Tuning a minibinder against an S100-A12-like protein

The starting design was a minibinder of 94 residues that laid its first and third helices against a largely helical surface of its target, the S100-A12-like protein from Longirostres. All structures and effects on binding described here were computed, not measured.

Target sequence: MEVSPTSVKRKTQLEKELECIVNIYHQYAFRHPMDDYLQKNEFKKLLKEQASDFLKHTKPPPMTMEEYLESLFRKADVNRDGRIKFTEFLITLASVAIDVHNTSHKPGHGHGHSHDA

Starting binder: SEEAAERSRRFLLRNFDDLEEMAEAIARNYPRLRPEANELVREVRKGRSAVRNSSLAAIERRRAAFLVTILVFVIRIVYLWRKAEEIEAEEAAQ

The predicted pose of the binder on its target:
């Protein structure tokens, strides 16, 4: 048995947040044997419980929330095996965040896009 | 604990394996992206080797640093996938 009060834990805030993401992921990908995959229902539950504001602000208006969650799962399930790897999870969230960021940061409308030239 | 360190080791290795497979697929399918994708494959392999060559104690000490590396590789994969989507859109518009 080891108690480690002298363990070095000089971590940056970014490092702490990444470990939190991994820990949350495993709370939903908890299966035996430990395969680290999210089934469809676990993926949807994780997002609804842990990322509700993200979902609200990224969902296209015409979709219902359930349709949106289904579309996110289909994007994440690149191998089409019905479950999500951690890398697929991260890639999907990053892709959505990048899309939202790019849409919110548009050059002056009417001049840069409309070609008055 | 030692069991948690072993789980972390396996998890990290799986993530590097997944990233390698994704980068290799991009290199195979998109000649215009092949040099950049192959560079990523090489870097991912180095990351996997660093995990494989680490003791369990080193894994615990450096787990967060390995996770930062994985995040950087994820961002590079997303960038390459965006370029691949642009290439496909150009070809569909022909």
């Amino acid at each position: 048995m080891e108690v480690s009060p002298t363990s070095v834990k000089r971590k940056t805030q970014l490092e702490k947040e990444l470990e939190c993401i991994v820990n949350i992921y495993h709370q939903y990908a908890f299966r035996h044997p430990m395969d680290d995959y999210l089934q469809k229902n676990e993926f949807k539950k994780l997002l609804k419980e842990q990322a509700s504001d993200f979902l609200k602000h990224t969902k296209p208006p015409p979709m219902t929330m359930e349709e949106y969650l289904e579309s996110l799962f289909r994007k994440a399930d690149v191998n089409r095996d019905g479950r999500i790897k951690f890398t697929e999870f991260l890639i999907t969230l990053a892709s959505v965040a990048i899309d939202v960021h790019n849409t919110s940061h548009k050059p002056g409308h009417g001049h840069g896009h409309s070609h008055d030239a | 604990s030692e069991e948690a360190a072993e789980r972390s080791r396996r998890f990290l290795l799986r993530n590097f394996d997944d990233l390698e497979e994704m980068a290799e697929a991009i290199a195979r399918n998109y000649p215009r992206l092949r040099p950049e994708a192959n560079e990523l494959v090489r870097e991912v392999r180095k990351g996997r080797s660093a995990v494989r060559n680490s003791s369990l104690a080193a894994i615990e000490r450096r787990r967060a640093a390995f996770l930062v590396t994985i995040l950087v590789f994820v961002i590079r994969i997303v960038y390459l996938w965006r370029k691949a989507e642009e290439i496909e859109a150009e070809e569909a518009a022909q």

On the binder's first helix, F11 nestled among target V22, H26, D36 and F86, while R14 and D18 formed salt bridges with target D36 and K85. On its third helix, L67, V68 and L71 gathered around target L18, and V74, I77 and V78 around target I91. Each step made substitutions in the best design so far, called the template, and was compared with it.

The first step, A64G, raised predicted affinity. The alanine, on the third helix, had rested against target K11, E15 and E19, whereas glycine made a backbone hydrogen bond to E19. Removing the methyl group may have let the main chain approach more closely. Next door, binder R63 traded its salt bridge with target E19 for a hydrogen bond to N23. G64 became part of the template.

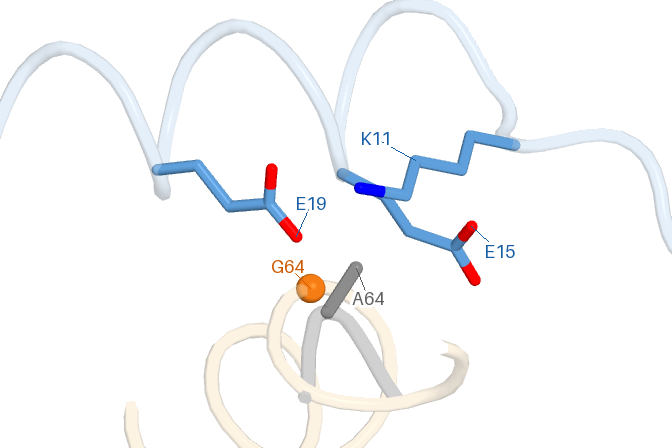
A64G beside target K11, E15 and E19, with the old side chain in gray, the new residue in orange and target residues in blue. Here and below, any dashes link polar atoms that lie close in one sampled model; some don't hold up in repeat predictions, and the text doesn't count them.

V72E left predicted affinity about the same. Neither valine nor glutamate kept a steady contact with the target from this third-helix position, which probably explains why a new charge mattered so little. The template kept its valine.

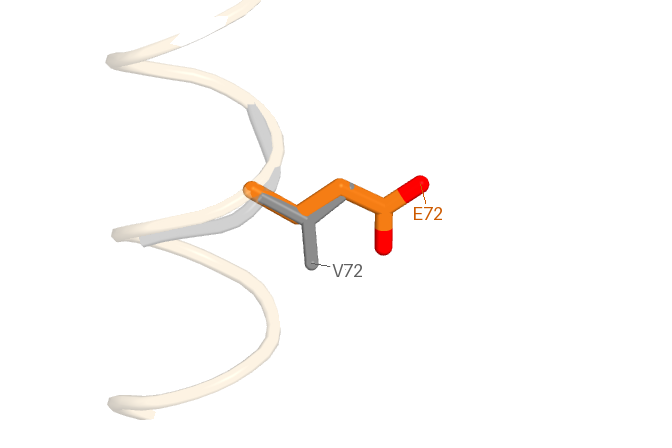
V72E, with no target residue near enough to be drawn.

Combining F11H with V78M gave a far poorer predicted binder. F11 had occupied the patch around target H26 and F86, and binder V78 had leaned on target I91, S95 and I98. The variant could not be placed reliably on the target and was dropped. A more polar ring or a longer aliphatic chain could each have spoiled the fit.

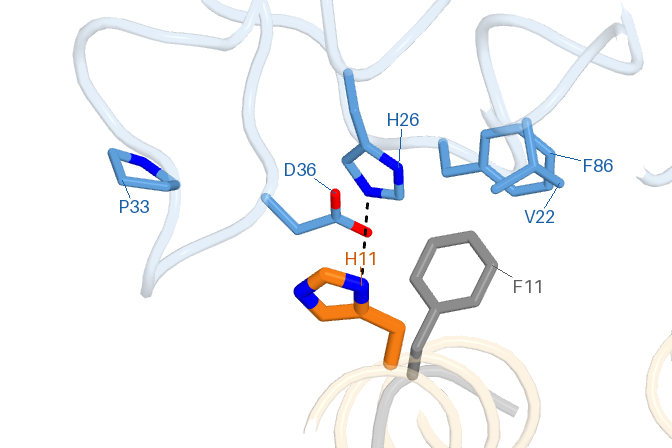
F11H with target V22, H26, P33, D36 and F86.

Next came A65R, with essentially no change in predicted affinity. Alanine only grazed target E15 from the third helix, and arginine did no more, despite the opposite charges. A nearby acid evidently does not guarantee a salt bridge. The template stayed as it was.

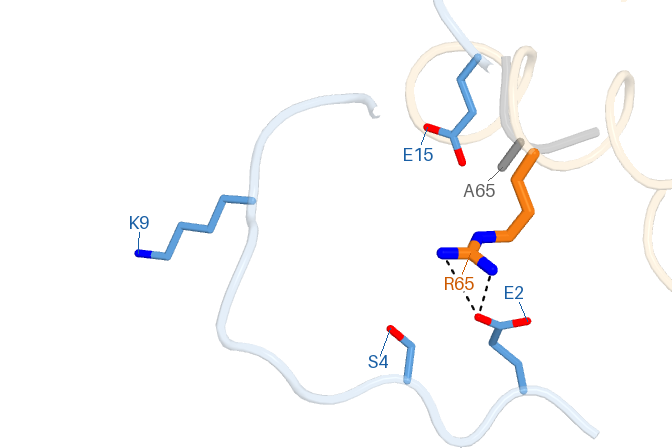
A65R with target E2, S4, K9 and E15.

L19H caused a large predicted loss. This first-helix leucine had sat against target T87, and with histidine no dependable binding arrangement emerged. A flat, polar ring may be a poor stand-in for a hydrocarbon side chain that can fit against threonine's methyl group. Leucine was retained.

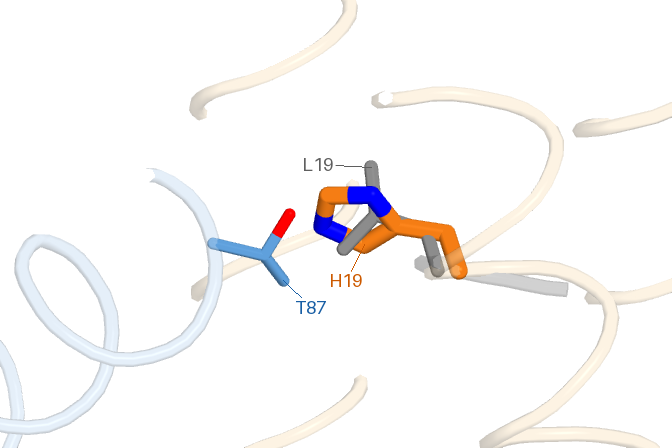
L19H beside target T87.

With G64H and V74I together on the third helix, predicted affinity was far lower. G64 had supplied the backbone hydrogen bond to target E19, and V74 had fitted against target L90 and I91. Both substitutions added bulk, so crowding is plausible, but the modelled complex was too uncertain to show where. Neither was kept.

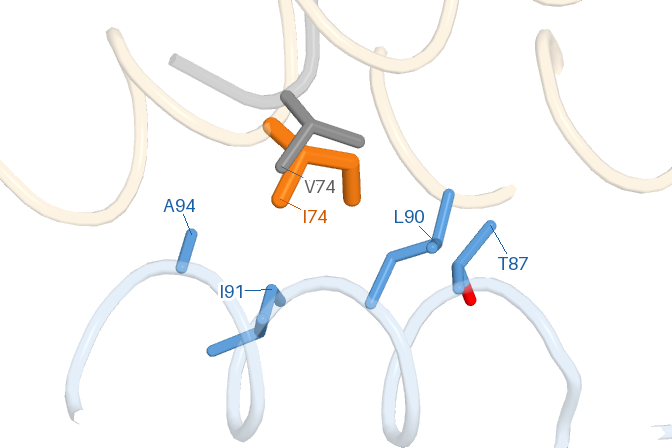
V74I with target T87, L90, I91 and A94.

R62F made a poorer predicted binder and was set aside. The third-helix arginine had been close to target K9, positive charge beside positive charge, while phenylalanine found no lasting contact. Relieving that repulsion might have been expected to help, so the contacts do not explain the loss. An exposed hydrophobic ring may have carried its own cost.

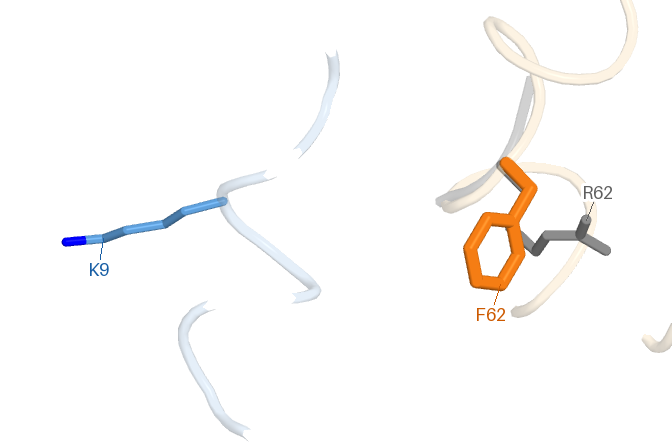
R62F near target K9.

The pair R63W and L67K brought a large predicted loss. On the template's third helix, R63 hydrogen-bonded to target N23, and L67 lay across target L18, E19 and V22. The variant had no trustworthy placement and was discarded. Lysine may have forced a charge onto a mostly hydrophobic patch, or tryptophan may have been too bulky for a polar site.

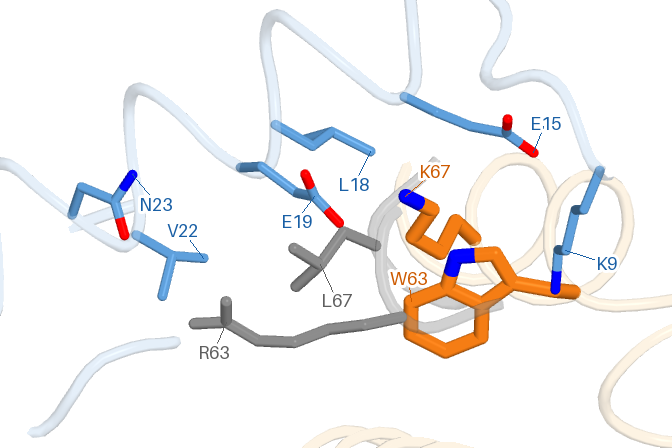
L67K and R63W with target K9, E15, L18, E19, V22 and N23.

Predicted affinity was much lower after N15H. Asparagine had been tucked against target T87 from the first helix, but the histidine variant could not be positioned with confidence. There may be too little room there for a ring, and the template kept N15.

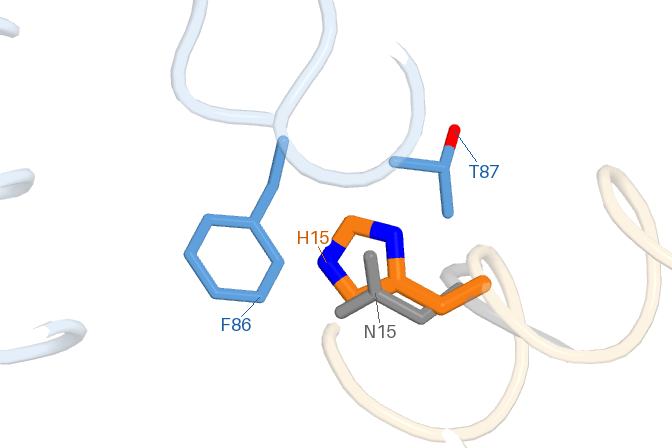
N15H with target F86 and T87.

R62Q produced neither a predicted gain nor a loss, and was not adopted. Like phenylalanine, glutamine removed the positive charge near target K9 without forming a steady contact. Together, these steps suggest that the repulsion cost little, and that the earlier loss had more to do with adding phenylalanine than with removing arginine.

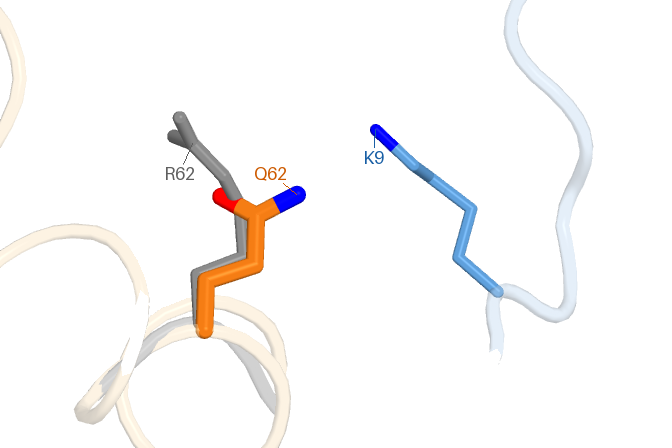
R62Q near target K9.

M22K, made together with V72E, yielded a better predicted binder. Methionine on the first helix had touched target I91. Lysine preserved that contact and also reached target E88, forming a salt bridge, although binder D18 now sat close to the same acid. Lysine suits such a boundary, with a hydrocarbon stem for the isoleucine and a charged tip for the glutamate. E72 still had no steady partner and had been neutral alone, so M22K probably supplied the gain. Both entered the template.

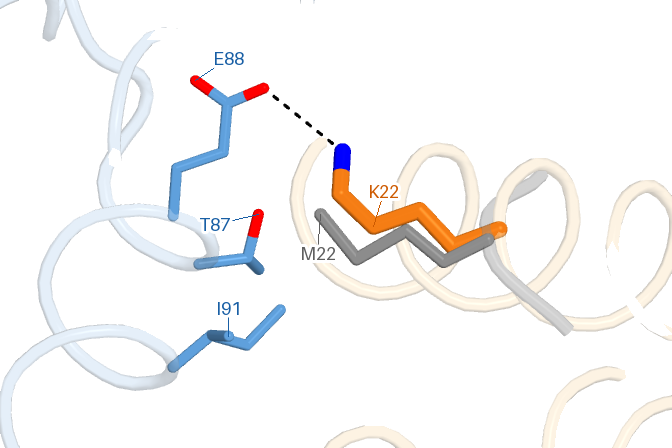
M22K with target T87, E88 and I91.

A65V with I77L lowered predicted affinity sharply. On the third helix, valine merely brushed target E15, as alanine had, while leucine gave up most of isoleucine's packing against target I91. That looser fit could have mattered, as could valine's weaker preference for helices, and the step did not separate them. The template was unchanged.

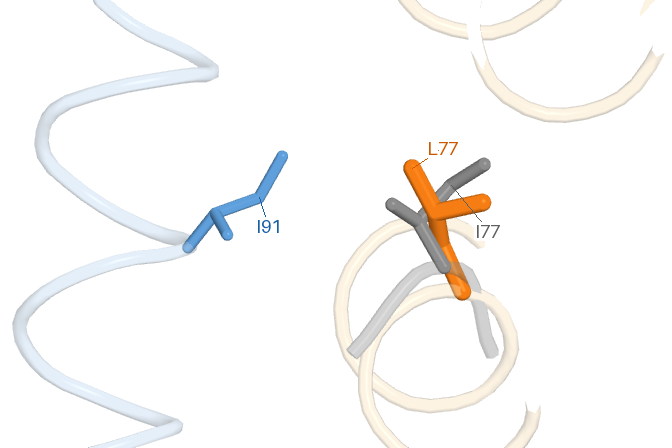
I77L beside target I91.

Pairing F11H with V74W led to a large predicted loss. The substitutions replaced the phenyl ring lying against target V22, H26, D36 and F86, and the compact valine against target L90 and I91. No reliable complex was obtained, and both were rejected. F11H had now appeared in two far poorer designs, but never alone, and tryptophan's size offered another possible cause.

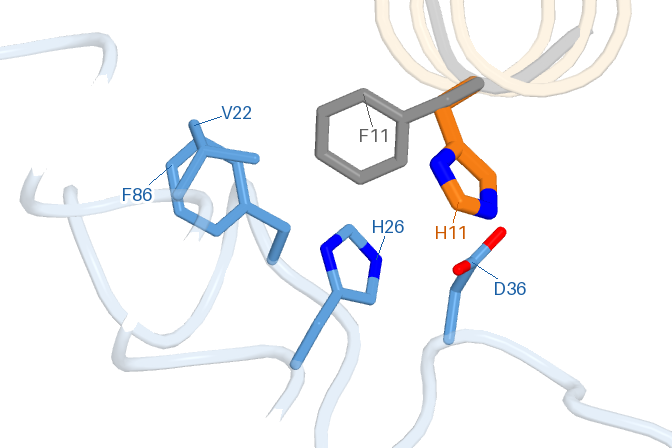
F11H, laid onto the earlier design's pose, with target V22, H26, D36 and F86.

G47S, on the second helix, was a poorer predicted binder. Neither residue held a contact with the target. Elsewhere, binder R14 gained packing against target Y37 and binder N15 gained hydrogen bonding to target T87, so the contacts offer no explanation. Glycine may have suited the binder's own fold, and it stayed.

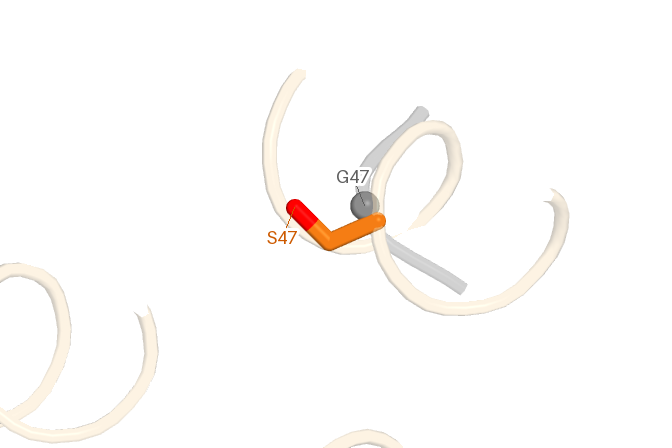
G47S, with no target residue close enough to appear.

F11I and A65G together resulted in a predicted loss. Where phenylalanine had spanned target V22, H26, D36 and F86, isoleucine only skimmed D36. Position 65 remained at the fringe of target E15, and binder V78 picked up contact with target I98. The vacated aromatic patch is a plausible cause, though glycine could also have loosened the third helix. Neither substitution went forward.

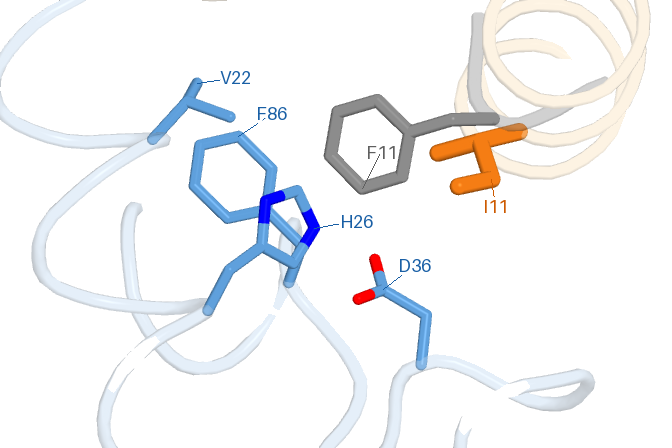
F11I with target V22, H26, D36 and F86.

W81R gave higher predicted affinity and joined the template. Tryptophan on the third helix had rested on the target's V78 and I91, which arginine hardly reached. Reduced contact does not account for a gain, though a flexible, charged side chain may have been more comfortable at this edge than a large ring.

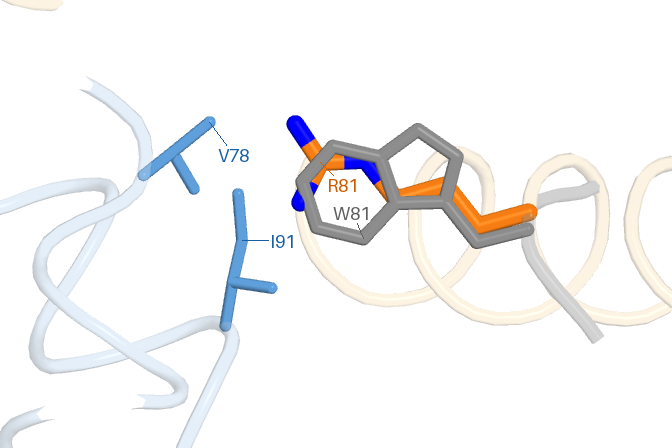
W81R with target V78 and I91.

The best design overall carried M22K, A64G, V72E and W81R. It was a far better predicted binder than the start, with a confidently modelled interface.

Final binder: SEEAAERSRRFLLRNFDDLEEKAEAIARNYPRLRPEANELVREVRKGRSAVRNSSLAAIERRRGAFLVTILEFVIRIVYLRRKAEEIEAEEAAQ

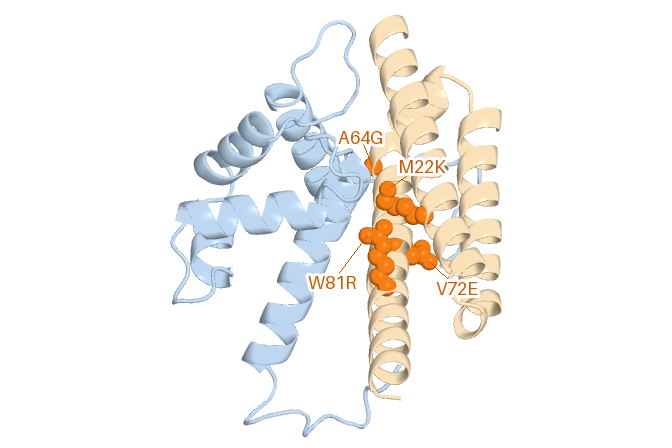
The whole final complex, with the target in pale blue, the binder in pale orange and side chains that differ from the start as orange spheres.

For this target, the predictions favored a closely fitted hydrophobic center. That meant a phenyl ring at binder position 11 against target V22, H26 and F86, aliphatic side chains at binder 67, 68 and 71 around target L18, and the branched binder residues V74, I77 and V78 around target I91. Beside target T87, they preferred the binder's N15 and L19 to histidine, and facing target E19 they preferred glycine at binder position 64.

Around that center, the favored design matched charges: binder R14, D18, K22 and R82 paired with target D36, K85, E88 and D99, respectively, though only position 22 among these was varied. Arginine did better than tryptophan at binder 81, while binder 65 and 72 tolerated a charge. The predictions argued against histidine at binder 15 or 19, phenylalanine at 62 and serine at 47. Less directly, since the evidence came from paired substitutions, they also discouraged replacing binder F11 or bringing extra bulk, charge or different branching into the hydrophobic center.